# Shaping a minibinder against a histidine phosphatase family protein

The starting design is a 68-residue minibinder with three helices and a short tail, and modeling finds no reliable way for it to sit on its target, a histidine phosphatase family protein from Burkholderiales.

Target sequence: MTLLMARHGQTDLNIDERWQGRTDAPLNATGFAQAEQLALVLPGGIDALVVSPMLRARQTAEPMVRALGLVTRFDADFRERDFGIFEGLTAEDAAQQFPELAARNVAYRWDEEPPGAEPTRVVVDRVARGLQRLRETHDGQTVLLVSHGFVVRCLRHLIDGVSEADFFAVARIANGSFLTRVVA

Starting binder sequence: MTDLEKSKMYKKKYKEVKAKKDEDVKKNGESLKKQKKLLDELDELFKLMKYYKRKYYGPEYNTMFPEN

The structures here are computed rather than measured, so every effect on binding is a prediction too. Each mutant is made from the running best, initially the starting design, and compared with it. Residues belong to the binder unless identified as the target's.

## The third and second helices

Asn62, in helix 3, has no assignable contacts in the starting design. How does Asn62Glu fare?

Prediction: The mutant ranks lower and is set aside. Its placement is also uncertain, so contacts cannot explain the result.

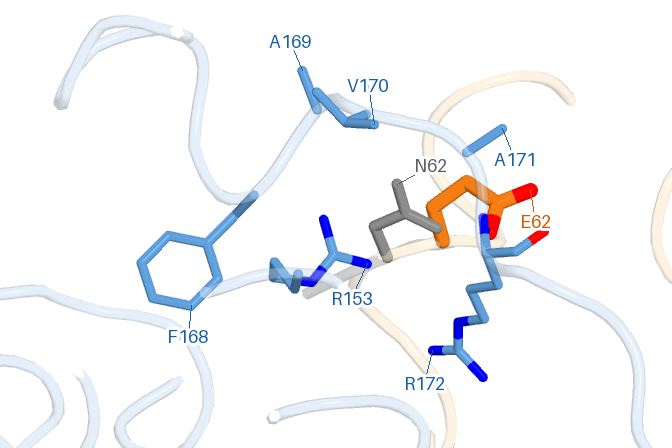
Asn62Glu is shown with target Arg153 and Phe168 through Arg172, with the old side chain gray, the new one orange and target residues blue. Dashes in these pictures mark polar contacts in a single prediction; a bond that most other predictions lack is treated as absent in the text.

Phe46, in helix 2, likewise has no defined partner. What does Phe46Met do?

Prediction: It is expected to be a weaker binder, so Phe46 stays. Trading the ring for a flexible chain leaves the binder without a settled position, and the cause of the drop is unclear.

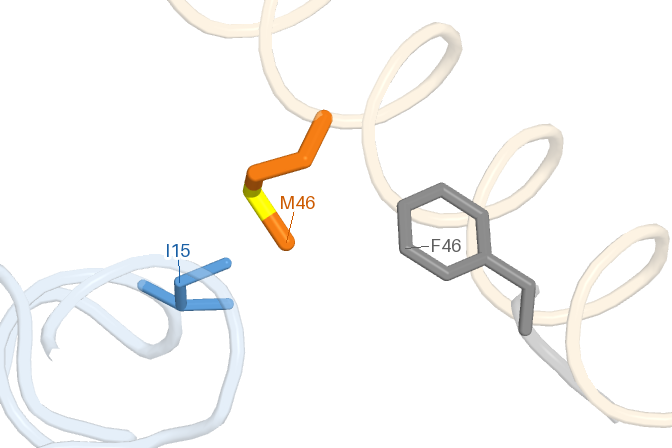
Phe46Met is shown near target Ile15, with the old binder laid onto the new pose.

Lys50 lies a turn farther along helix 2, also without assignable contacts. What follows from Lys50Ile?

Prediction: This mutant ranks far higher and becomes the running best. The binder now takes a well-defined position, although Ile50 only grazes target Glu17. So light a contact hardly explains the gain, which may come indirectly from steadier helix packing or the removal of a charge.

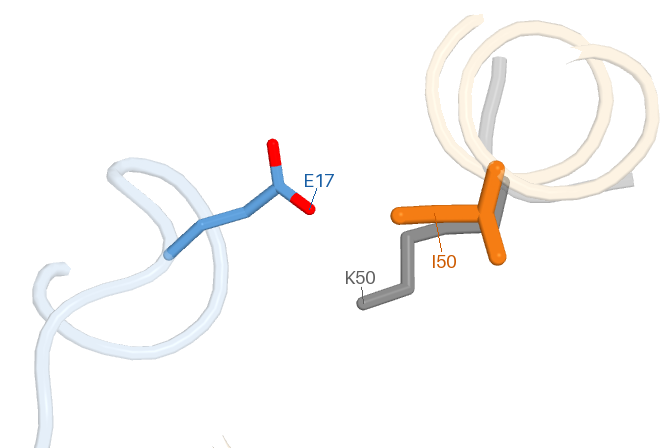
Lys50Ile is shown beside target Glu17.

With Ile50 in place, Asn62 hydrogen-bonds to the backbone of target Phe168, Ala169 and Val170, and to target Arg172 through both side chain and backbone. How does Asn62Glu fare here?

Prediction: It is predicted to bind worse, and Asn62 stays. Glu62 forms salt bridges with target Arg153 and Arg172, rests against target Ala171 and still hydrogen-bonds with target Arg172, while the tail's backbone bonds rearrange. The bonds to the target's 168–170 backbone disappear, probably because glutamate lacks the amide that lets asparagine donate hydrogen bonds.

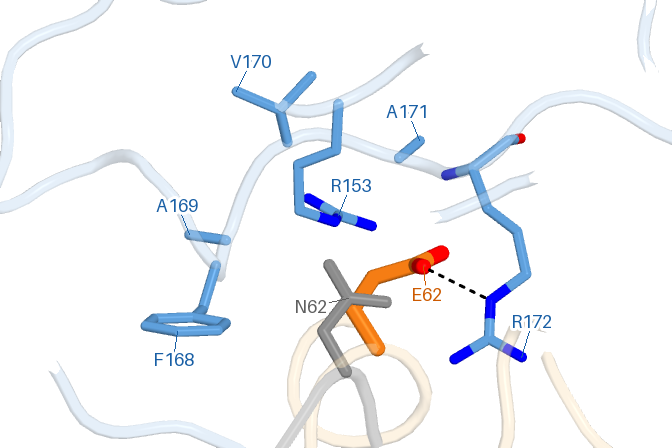
Asn62Glu is shown with target Arg153 and Phe168 through Arg172.

Leu39, in helix 2, lies against target Ala29. What is the effect of Leu39Ile?

Prediction: The ranking is about the same, and Leu39 is retained. Ile39 touches target Thr30 as well as Ala29. The tail gains backbone bonds to target Tyr108 and His8, while Asn62 loses a bond to target Arg172. Either aliphatic side chain seems to suit this patch.

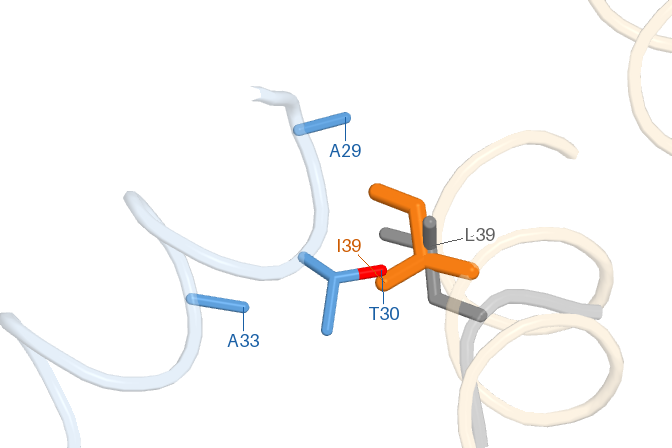
Leu39Ile is shown with target Ala29, Thr30 and Ala33.

## Around the target's Arg172

Glu67, in the tail, forms a salt bridge with target Arg153, nestles against target Tyr108, Gly149 and Arg172, and bonds to that tyrosine through its backbone. How does Glu67Gln compare?

Prediction: It ranks worse and is dropped. Gln67 still touches target Arg172, but its backbone bonds to target Arg7, and the salt bridge is gone. Other bonds form nearby, while Asn62 loses its hold on target Phe168 and Val170. The negative charge probably helps position this whole segment.

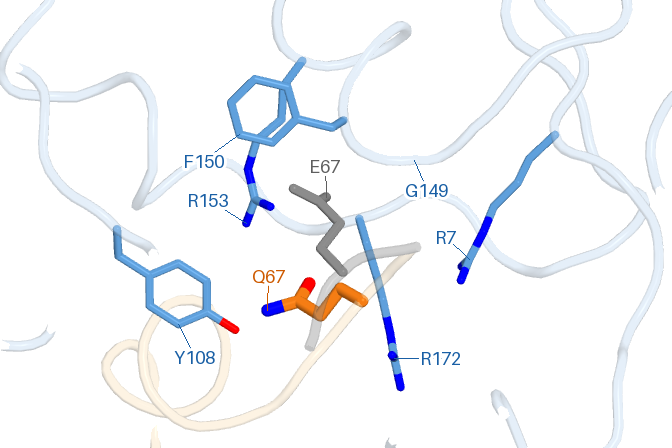
Glu67Gln is shown with target Arg7, Tyr108, Arg153 and Arg172.

Arg54, in helix 2, sits close to another positive charge, target Arg172. What happens with Arg54Asp?

Prediction: The mutant is expected to be a far weaker binder, so Arg54 stays. The binder no longer has a dependable placement. The contacts do not explain this, since reversing the charge should relieve repulsion. Aspartate's poor fit in helices is one possible cause.

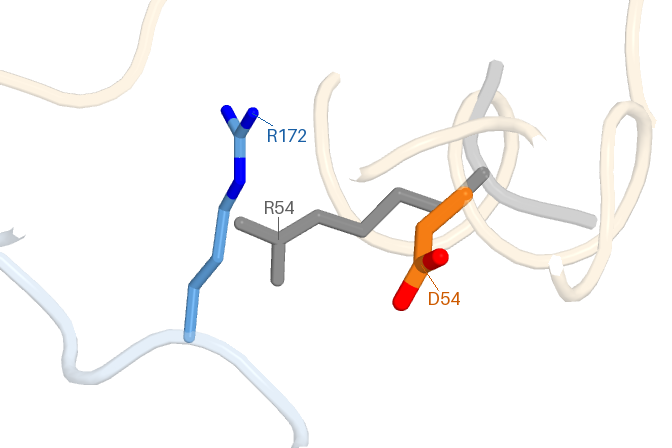
Arg54Asp is shown near target Arg172.

Tyr61, in helix 3, hydrogen-bonds to target Glu17 and leans on target Arg172. Where does Tyr61Leu rank?

Prediction: It ranks far lower, and the change is discarded. Modeling cannot place this mutant with confidence. Leucine has neither the hydroxyl nor the flat aromatic face, which may be needed to support the target's arginine.

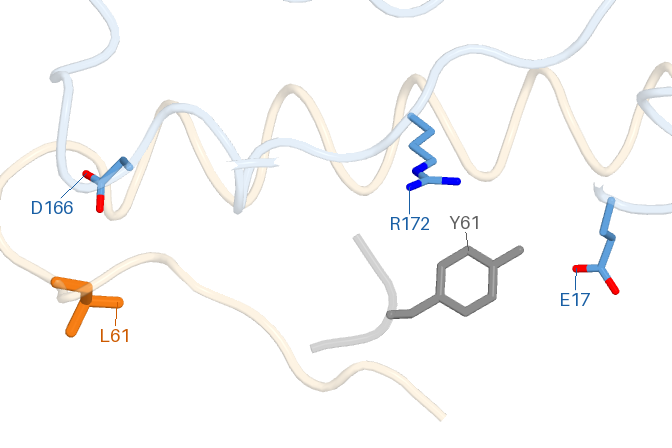
Tyr61Leu is shown with target Glu17, Asp166 and Arg172, with the mutant laid onto the earlier design's pose.

Phe65, in the tail, contacts target Ala91 and bonds through its backbone to target Arg172. What does Phe65Gln do?

Prediction: Binding is predicted to be far worse, and Phe65 remains. The complex loses its defined arrangement, suggesting that a polar amide cannot replace the nonpolar ring against target Ala91.

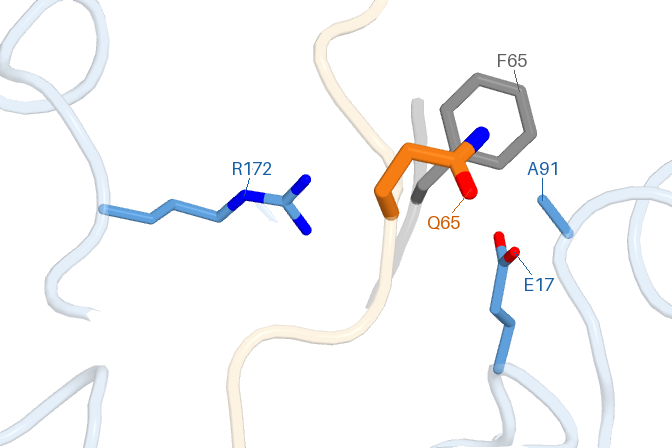
Phe65Gln is shown with target Glu17, Ala91 and Arg172.

## The first helix

Lys21, in helix 1, makes no consistent contact with the target. How does Lys21Tyr fare?

Prediction: The mutant ranks higher, and Tyr21 joins Ile50 in the running best. The ring settles against target Ala29. Leu32 also gains contact with target Phe32 and Ala33, and Asp43 hydrogen-bonds to target Gln34. A broad ring over a small alanine plausibly helps seat the binder along this target helix.

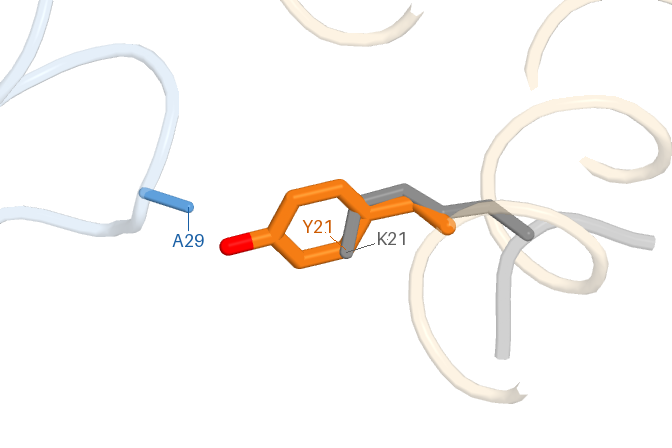
Lys21Tyr is shown beside target Ala29.

## The tail and the third helix

Glu67 now forms salt bridges with target Arg153 and Arg172, and keeps its contacts with target Tyr108 and Gly149. What follows from Glu67Gly?

Prediction: A weaker binder is expected, so Glu67 stays. Gly67 makes only a backbone bond to target Arg7. Neighboring residues gain hydrogen bonds, but Asn62 again lets go of target Phe168 and Val170. As with glutamine, losing the charge seems to shift the segment.

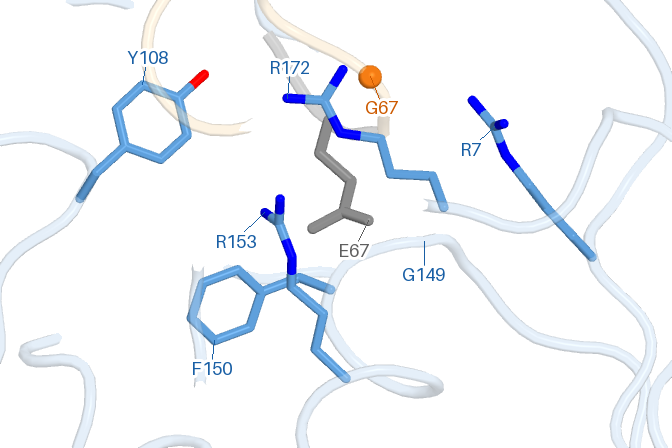
Glu67Gly is shown with target Arg7, Tyr108, Arg153 and Arg172.

Starting from the same glutamate, paired with the same target arginines, how does Glu67Ile compare?

Prediction: This one ranks far worse and is not kept. Ile67 touches target Arg172 and bonds through its backbone to target Arg7, while the salt bridges and the Asn62 bonds to target Phe168 and Val170 vanish. Beyond the missing charge, a branched nonpolar group may be especially awkward in such a polar site.

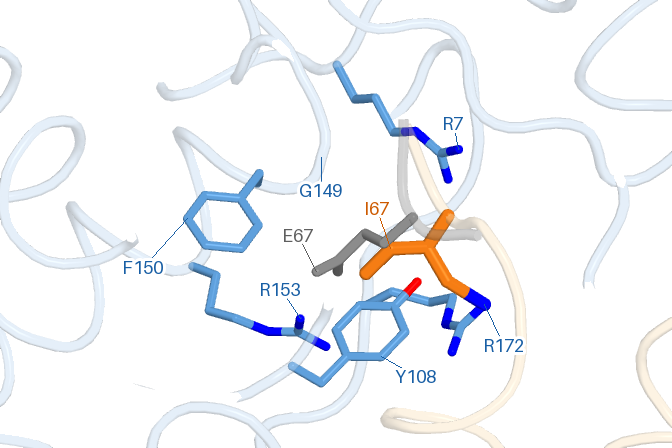
Glu67Ile is shown with target Arg7, Tyr108, Arg153 and Arg172.

With Tyr21 present, Phe65 still meets target Ala91 and Arg172. What does Phe65Gln do in this setting?

Prediction: It again ranks far lower, leaving Phe65 in place. This time the binder can be positioned, and the Gln65 backbone bonds to target Tyr108 and Arg172. The contact with target Ala91 is lost, and Asn68 parts from target Trp19 and Gln20. New tail contacts with target Thr90, Phe150 and Arg7 apparently cannot make up for the ring.

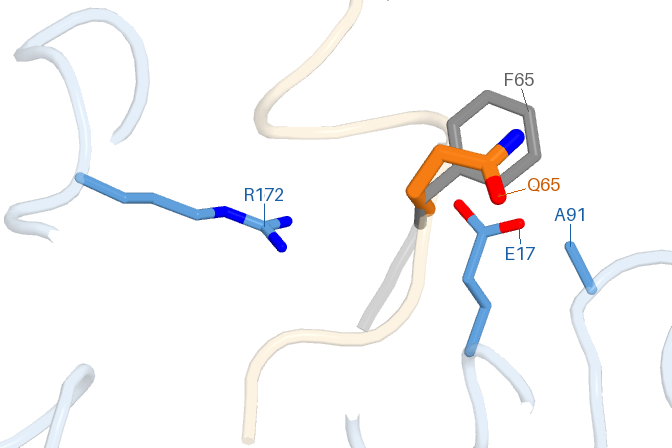
Phe65Gln is shown with target Glu17, Ala91 and Arg172.

In the running best, Tyr61 rests on target Arg172 without a steady bond to target Glu17. What is the effect of Tyr61Ile?

Prediction: The mutant is predicted to bind far worse, so Tyr61 is kept. Ile61 trades side-chain packing for a backbone bond to target Arg172. Helix 1 gains polar contacts with target Glu17 and Gln10, while Phe46 loses touch with target Asn14. Since leucine and isoleucine both cost heavily, the aromatic ring is probably what matters.

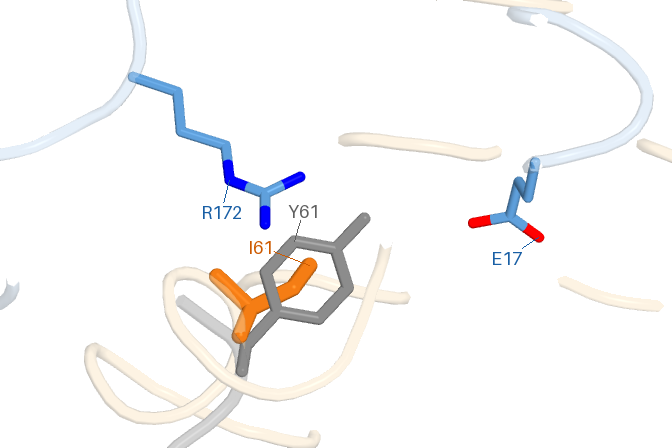
Tyr61Ile is shown with target Glu17 and Arg172.

## Around the target's Ile15

Phe46, in helix 2, lies across target Asn14 and Ile15. How does Phe46Tyr fare?

Prediction: It ranks lower, and Phe46 stays. Tyr46 still touches target Ile15, but a hydrogen bond to the backbone of target Asn14 replaces the packing there. That bond may not repay the cost of stripping water from the hydroxyl.

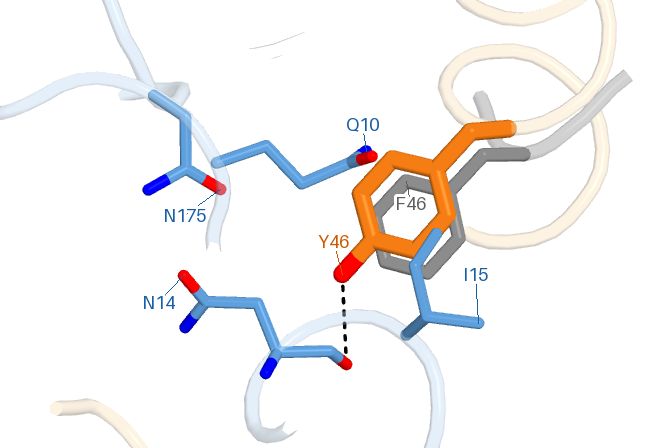
Phe46Tyr is shown with target Gln10, Asn14, Ile15 and Asn175.

Tyr14, in helix 1, also sits against target Ile15. What happens with Tyr14His?

Prediction: The mutant is expected to be a stronger binder and becomes the running best. His14 touches the same target isoleucine, so the contacts do not explain the gain. The smaller ring may simply fit more comfortably.

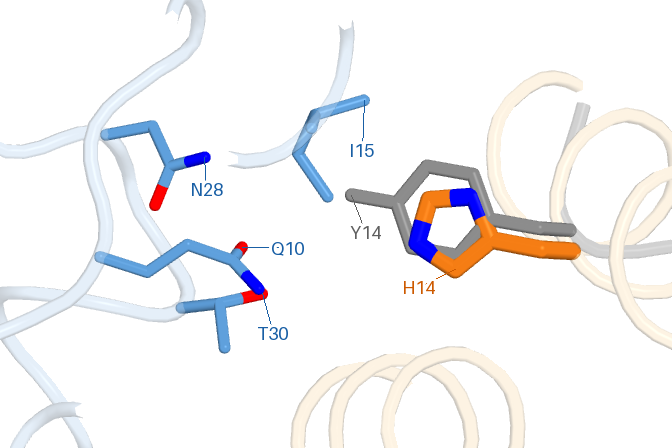
Tyr14His is shown with target Gln10, Ile15, Asn28 and Thr30.

## The whole interface

The best design overall is Tyr14His/Lys21Tyr/Lys50Ile. It ranks far higher than the start, and its interface is modeled with confidence.

Final binder sequence: MTDLEKSKMYKKKHKEVKAKYDEDVKKNGESLKKQKKLLDELDELFKLMIYYKRKYYGPEYNTMFPEN

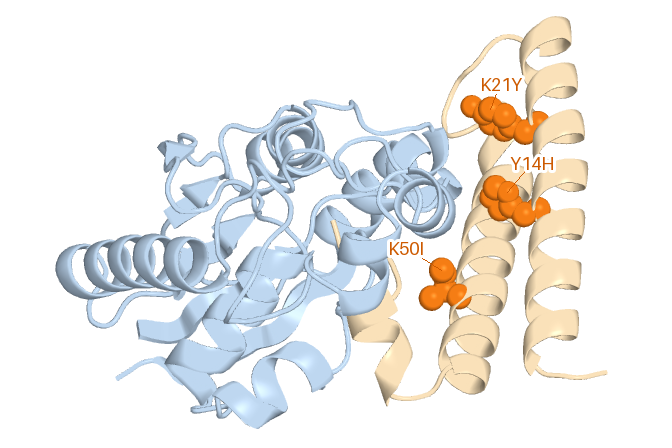
The final complex is shown with the target pale blue, the binder pale orange and the side chains of Tyr14His/Lys21Tyr/Lys50Ile as orange spheres.

Around target Arg153 and Arg172, the predictions favor a precise mix of side chains: an aromatic ring at binder position 61, an asparagine at 62 to bond with the target backbone, a nonpolar ring at 65 against target Ala91, and a negative charge at 67.

Along target Ile15 and the helix bearing target Ala29, they favor close packing: histidine over tyrosine at binder position 14, tyrosine over lysine at 21, leucine or isoleucine at 39, and phenylalanine at 46. They also strongly favor isoleucine over lysine at 50 and arginine over aspartate at 54, though direct contacts account for neither preference.

The predictions argue against aliphatic replacements at 61, glutamate at 62, glutamine at 65, uncharged residues at 67, and methionine or tyrosine at 46. On this target, a new hydrogen bond or salt bridge appears to be a poor trade when it displaces a well-packed ring or the bonds from Asn62 to the target backbone.